A tryptophan flanked by charged residues on a helix was the most distinctive feature of this site on the cytochrome b5 heme-binding domain-containing protein from Ostreococcus. The binder was a helical miniprotein of 94 residues. All structures and binding outcomes described here were computed, not measured.

Target sequence: MATRDGDGDAATTFTPATLRALVERSNGALCAFACDGVVFDATLGKDFYGVGGPYAALNGRDATRALATMKINVSDADEALGARGLTEEELKTLGEWRAKFESKYPRLGTFERRGEGN

Starting binder: SKEIKKIKKEAKKDYKEGFKEREKAIKKLIKESKGDKEKLKELRKLQKDGRDDREDFYFMLSKARNKSQLNQVLKAKEKADKFLKKKIEEIKNQ

Modelled complex:
Amino acid sequence: MATRDGDGDAATTFTPATLRALVERSNGALCAFACDGVVFDATLGKDFYGVGGPYAALNGRDATRALATMKINVSDADEALGARGLTEEELKTLGEWRAKFESKYPRLGTFERRGEGN
Amino acid sequence: SKEIKKIKKEAKKDYKEGFKEREKAIKKLIKESKGDKEKLKELRKLQKDGRDDREDFYFMLSKARNKSQLNQVLKAKEKADKFLKKKIEEIKNQ
Repeated sequence: MATRDGDGDAATTFTPATLRALVERSNGALCAFACDGVVFDATLGKDFYGVGGPYAALNGRDATRALATMKINVSDADEALGARGLTEEELKTLGEWRAKFESKYPRLGTFERRGEGN
Repeated sequence: SKEIKKIKKEAKKDYKEGFKEREKAIKKLIKESKGDKEKLKELRKLQKDGRDDREDFYFMLSKARNKSQLNQVLKAKEKADKFLKKKIEEIKNQ
């Protein structure tokens, strides 16, 4: 696993519950979401991801499937599925989103993914 | 697919006009705010946010392949435009 800014934040592993709790505990000071197994610190974009922003629904969530399928909301069912069963085109779209976020935002850590075999 | 291409063309046109209006408003406020470091910092961030939104809009529009995805992109555009315009007004009234 690669880190971006040399302070080692990428070593932390988040689950849906711990990611949500981190964002909620921040009382608006932190915006973060997961994309394709990486948790990004999107606080530089908090006008968009924070309370009242147009993409606030992604904040504190695993946005992988929503981003891959071009949705602006995250349902619990979609969040549970993550990247499972995405088409090749959806996986390509997901990778492009991940690259855009890597160019804009620091990594906070990784996001726990369910394996194929359980 | 002819209908989707037509909607995309009109959406690009509408977005360009709205972006030009936002950029003009922000540039005017920057000019009027010389000497106010905090306000200028907010305005330059808002300008960057608007340009990032344009990049994201064109990316999202290029990836939309059906009406459902296109509607989601247009909904995101409307939300982002309203939000950016609101931020411009808030800074203007500081």

At the start, the binder's second helix ran from target Asp47 and Phe48 to that tryptophan, Trp97, and nearby Met70. Its third helix lay against the target loops carrying Pro54 and Ile72.

Round 1 tried Phe83Lys in the third helix, and the modelled interaction got much weaker. The phenylalanine had covered target Asp47, Gly52, Gly53 and Pro54, whereas lysine reached only Asp47. Its new salt bridge apparently could not make up for losing a broad nonpolar contact with the loop.

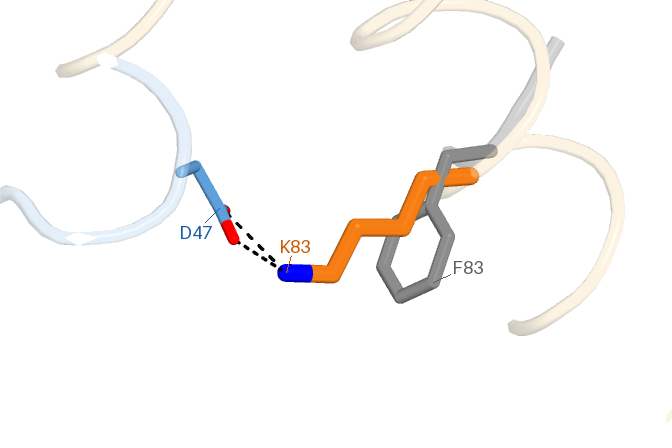
Phe83Lys beside target Asp47, with the old side chain in gray, the new one in orange and target residues in blue. Only one of the repeated predictions is pictured each time, with dashes for its possible hydrogen bonds; some don't hold up in repeat predictions, and the text doesn't count them.

In round 2, Gln69Tyr was predicted to weaken binding sharply. Glutamine in the third helix had touched target Met70. Tyrosine added target Thr69 and Lys71, including a hydrogen bond to the Thr69 backbone. Those gains did not explain the result, though shifted contacts at binder Phe59, Lys63 and Phe83 suggested that the ring disturbed the wider fit.

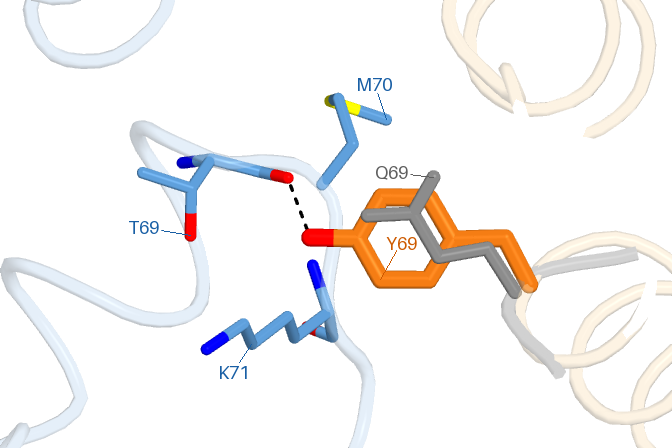
Gln69Tyr with target Thr69, Met70 and Lys71.

Round 3, Lys45Ile in the second helix, left predicted binding essentially unchanged. The salt bridge to target Asp47 gave way to a glancing contact, while binder Asp49 settled against that residue. The lysine's bridge therefore seemed dispensable, but the replacement was not kept.

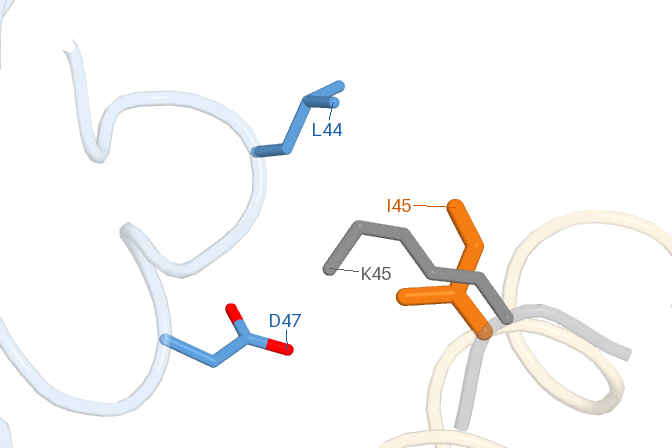
Lys45Ile near target Leu44 and Asp47.

With Phe59Met in round 4, the modelled interaction held about level. This second-helix ring had rested on target Glu96, Trp97 and Lys100, and methionine retained the first two. A flexible hydrophobic chain could apparently do much the same job, though phenylalanine stayed in the working design.

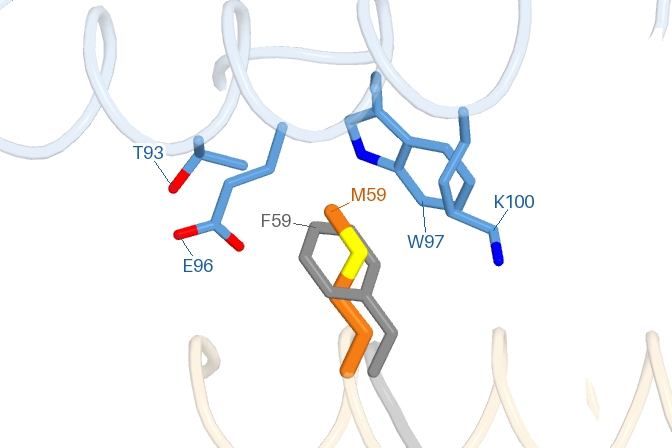
Phe59Met facing target Thr93, Glu96, Trp97 and Lys100.

Round 5 combined Asp56Glu and Ala76Met, which were predicted to diminish binding greatly. Aspartate in the second helix had formed salt bridges with target Lys100 and Lys104, but the longer glutamate bridged only to Lys104 and merely leaned on Lys100. In the third helix, methionine pressed against target Tyr55 and Ile72, which alanine had hardly reached. Either poorer charge pairing or added bulk could have been responsible.

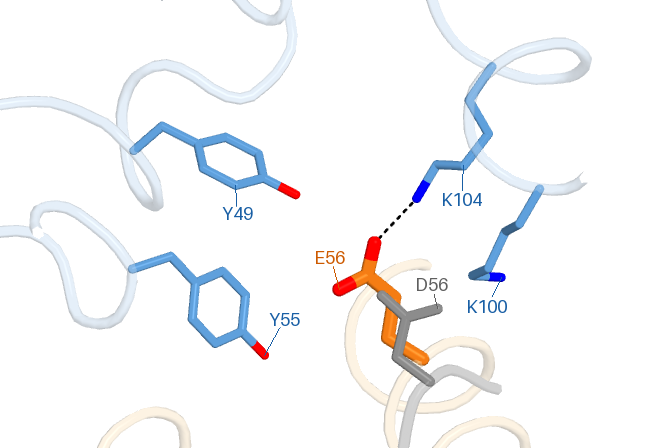
Asp56Glu among target Tyr49, Tyr55, Lys100 and Lys104.

Ala80Gln and Leu84Phe came together in round 6, and the modelled interaction became far weaker. Glutamine kept alanine's contact with target Pro54 and added Phe48. One turn along the third helix, leucine had rested on target Phe48, but the new phenylalanine found no lasting partner. That loss and a polar amide on a nonpolar patch were both plausible causes.

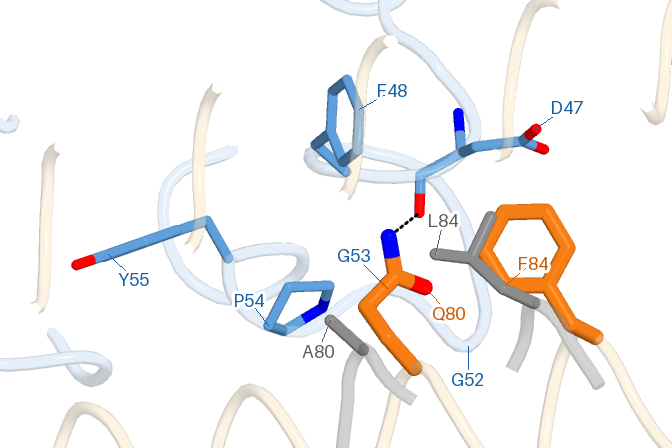
Ala80Gln and Leu84Phe with target residues including Phe48, Pro54 and Tyr55.

Round 7 introduced Phe83Pro, which was predicted to weaken binding severely. No reliable bound arrangement emerged, so the new contacts could not be read. Proline lacks a backbone amide hydrogen and may have distorted the third helix, besides removing the ring that had covered the target's Gly52 to Pro54 loop.

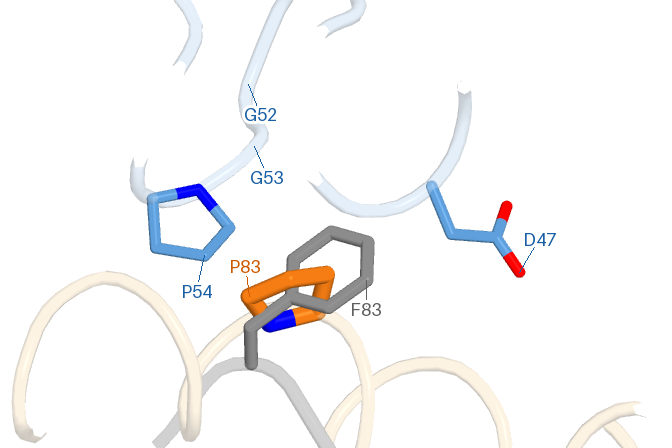
Phe83Pro laid onto the earlier design's pose, beside target Asp47, Gly52, Gly53 and Pro54.

In round 8, Lys63Leu made the modelled interaction stronger. Lysine, late in the second helix, had touched target Met70 and Thr93 and formed a salt bridge with Glu96. Leucine instead nestled against Met70, Glu96 and Trp97, suggesting that nonpolar packing suited this spot better than charge pairing. Elsewhere, binder Arg65 gained a hydrogen bond to target Thr93, and binder Gln72 met target Met70 as binder Met60 left it. Leu63 entered the working design.

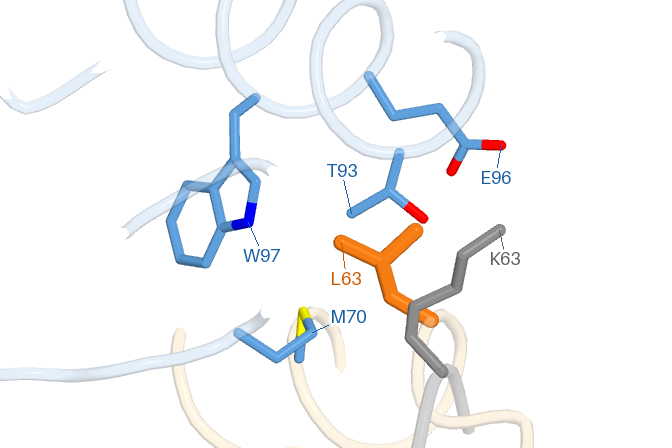
Lys63Leu with target Met70, Thr93, Glu96 and Trp97.

Round 9 changed the same position with Leu63Glu, and predicted binding diminished. Glutamate kept target Met70 and hydrogen-bonded to Thr93, but lost Glu96 and Trp97. A carboxylate was probably a poor match for a partly hydrophobic spot beside an acidic residue, and leucine stayed.

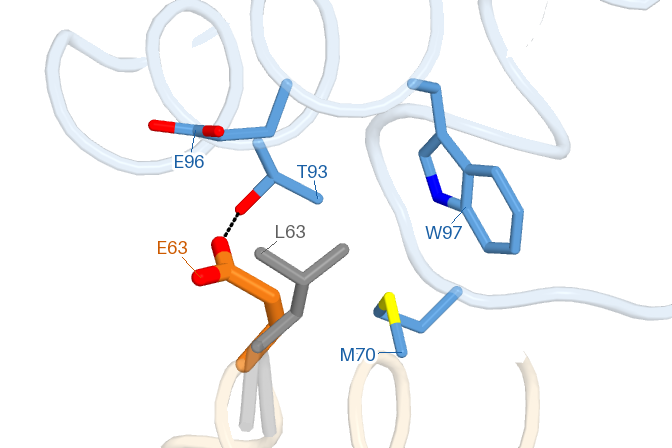
Leu63Glu with target Met70, Thr93, Glu96 and Trp97.

Lys45Arg, in round 10, was predicted to boost binding and was carried forward. Arginine preserved the salt bridge to target Asp47, although it approached the like-charged target Lys46. Binder Asp49 gained contact with Asp47, while binder Arg65 lost its hydrogen bond. Since isoleucine had done about as well as lysine here, the benefit may have come from the particular reach and geometry of the guanidinium group more than from charge alone.

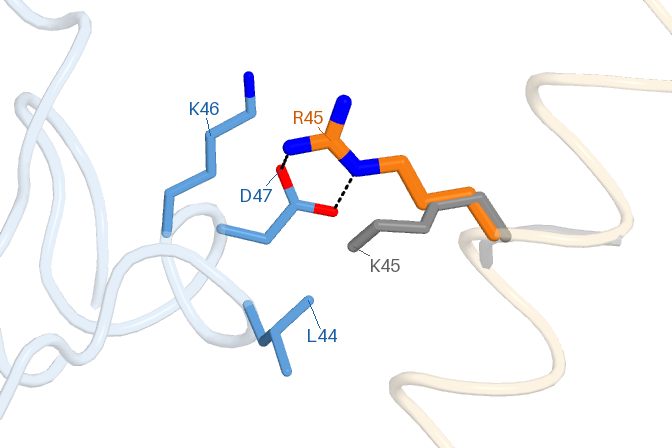
Lys45Arg near target Leu44, Lys46 and Asp47.

Round 11 paired Ala80Val with Phe83Met, and the modelled interaction grew stronger. Valine sat against target Phe48 and Pro54, which alanine had only grazed in the working design. Methionine gave up the ring's contacts with target Gly52 and Gly53, kept Asp47 and Pro54, and added Phe48. Binder Lys87 also formed a salt bridge with target Asp47, and the Arg65 hydrogen bond returned. Better nonpolar filling around Phe48 and Pro54 was a likely reason, though neither replacement could be credited alone. Both were kept.

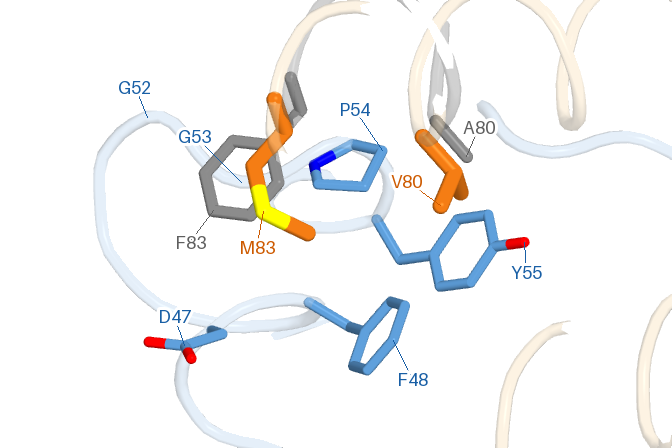
Ala80Val and Phe83Met with target residues including Asp47, Phe48 and Pro54.

In round 12, Leu63Gln plus Val80Ile was predicted to weaken binding substantially. Glutamine held on to target Met70 and Glu96 but lost Trp97. Isoleucine added target Asp47 to valine's contacts, while binder Arg45 lost its bridge to Asp47 and binder Asp49 left target Phe48. Polarity at one position, crowding at the other, or both may have mattered.

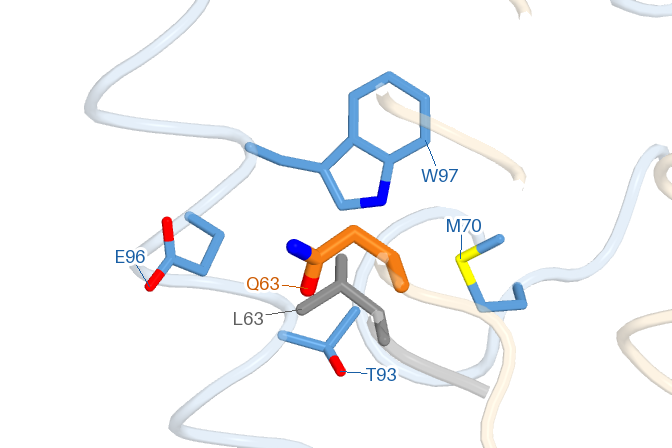
Leu63Gln facing target Met70, Thr93, Glu96 and Trp97.

Round 13 reversed a third-helix charge with Lys79Asp, which made no appreciable difference to predicted binding. Lysine had lain along target Pro54 and Ile72, and the shorter aspartate reached only Pro54. Neither formed a salt bridge, which may explain the tolerance. The working design retained lysine.

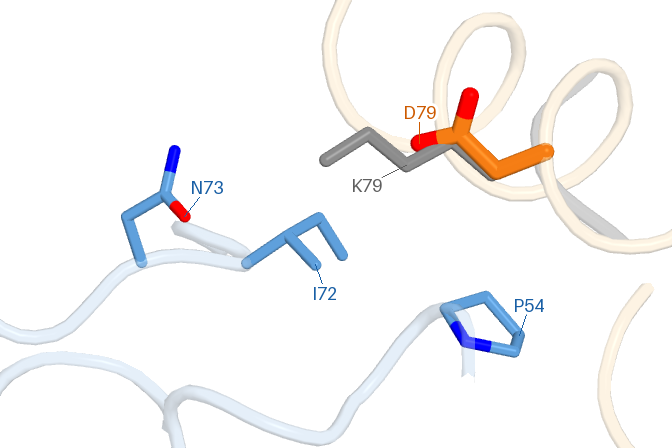
Lys79Asp beside target Pro54, Ile72 and Asn73.

After Phe59Lys in round 14, the modelled interaction got weaker. The ring's packing against target Glu96, Trp97 and Lys100 was exchanged for a salt bridge to Glu96. Binder Glu55 also lost its bridge to target Lys100, though binder Asp52 gained one to Lys104. Given that methionine had been tolerated, nonpolar contact with Trp97 looked like the important feature.

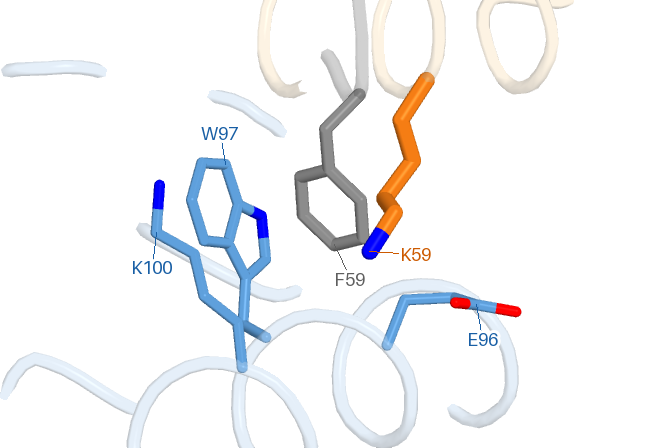
Phe59Lys with target Glu96, Trp97 and Lys100.

Round 15 joined Phe59Trp to Lys87Ala, a pair predicted to diminish binding. Tryptophan touched the same target residues as phenylalanine, but binder Leu63 lost target Trp97. Alanine gave up the lysine's packing and salt bridge with target Asp47. The larger ring may have displaced its neighbour, but that effect could not be separated from the missing bridge.

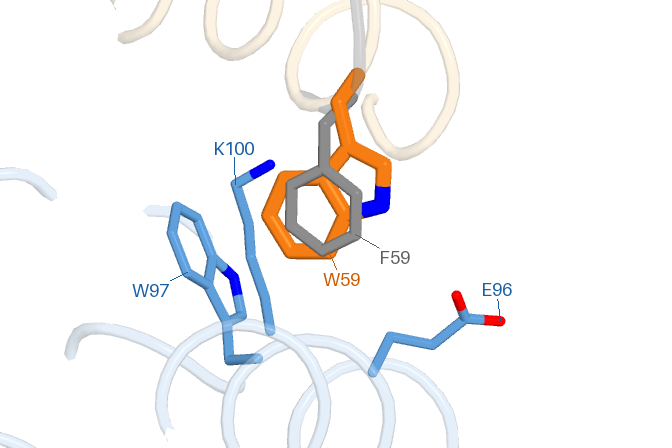
Phe59Trp with target Glu96, Trp97 and Lys100.

Round 16 brought Asp49Glu and Val80Glu, and the modelled interaction was much weaker. Binder Glu49, in the second helix, stayed close to the like-charged target Asp47 and lost Phe48, as did binder Asp53. Glu80 still touched target Phe48 and Pro54, but put a charge where valine had been nonpolar. Charge repulsion and the cost of stripping water from a carboxylate were both possible causes, and neither replacement was kept.

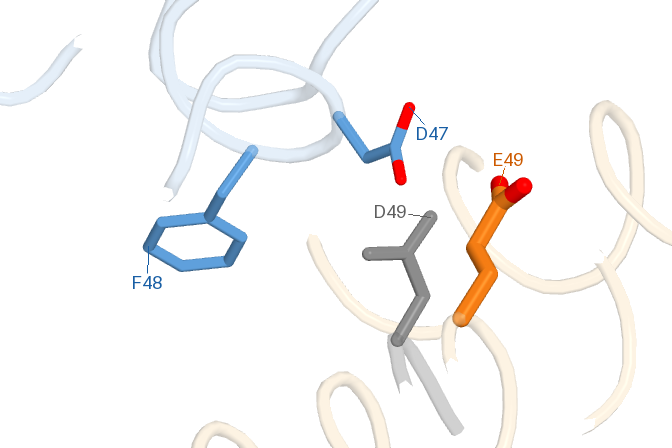
Asp49Glu beside target Asp47 and Phe48.

The best design overall was the one from round 11, carrying Lys45Arg, Lys63Leu, Ala80Val and Phe83Met. Its modelled interaction was far stronger than that of the starting binder, and its interface was predicted with confidence.

Final binder: SKEIKKIKKEAKKDYKEGFKEREKAIKKLIKESKGDKEKLKELRRLQKDGRDDREDFYFMLSLARNKSQLNQVLKAKEKVDKMLKKKIEEIKNQ

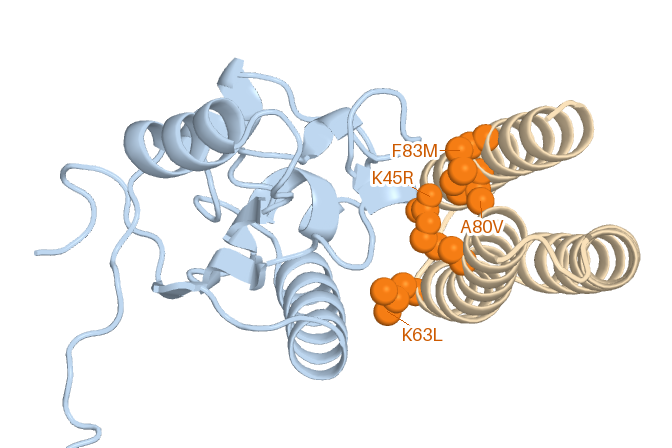
The final complex, with the target in pale blue, the binder in pale orange and side chains that differ from the start as orange spheres.

Taken together, the predictions favored two nonpolar patches edged by salt bridges. Around target Trp97 and Met70, they favored phenylalanine or methionine at binder position 59 and leucine at 63. Around target Phe48 and Pro54, they favored binder Val80 and Met83 as a pair. At the edges, the best design set Arg45 and Lys87 against target Asp47, and Glu55 and Asp56 against the target's Lys100 and Lys104 pair, although only the arginine's benefit was isolated. Binder position 79 tolerated either charge.

The predictions disfavored the charged residues tried at binder positions 59, 63 and 83, even when they made a salt bridge, along with proline at 83 and tyrosine at 69. Polar or larger replacements for valine at 80 also looked risky, but appeared only in combination with other edits. Extra contacts alone did not ensure stronger predicted binding, which went instead with hydrophobic side chains of suitable size and intact charge pairs around them.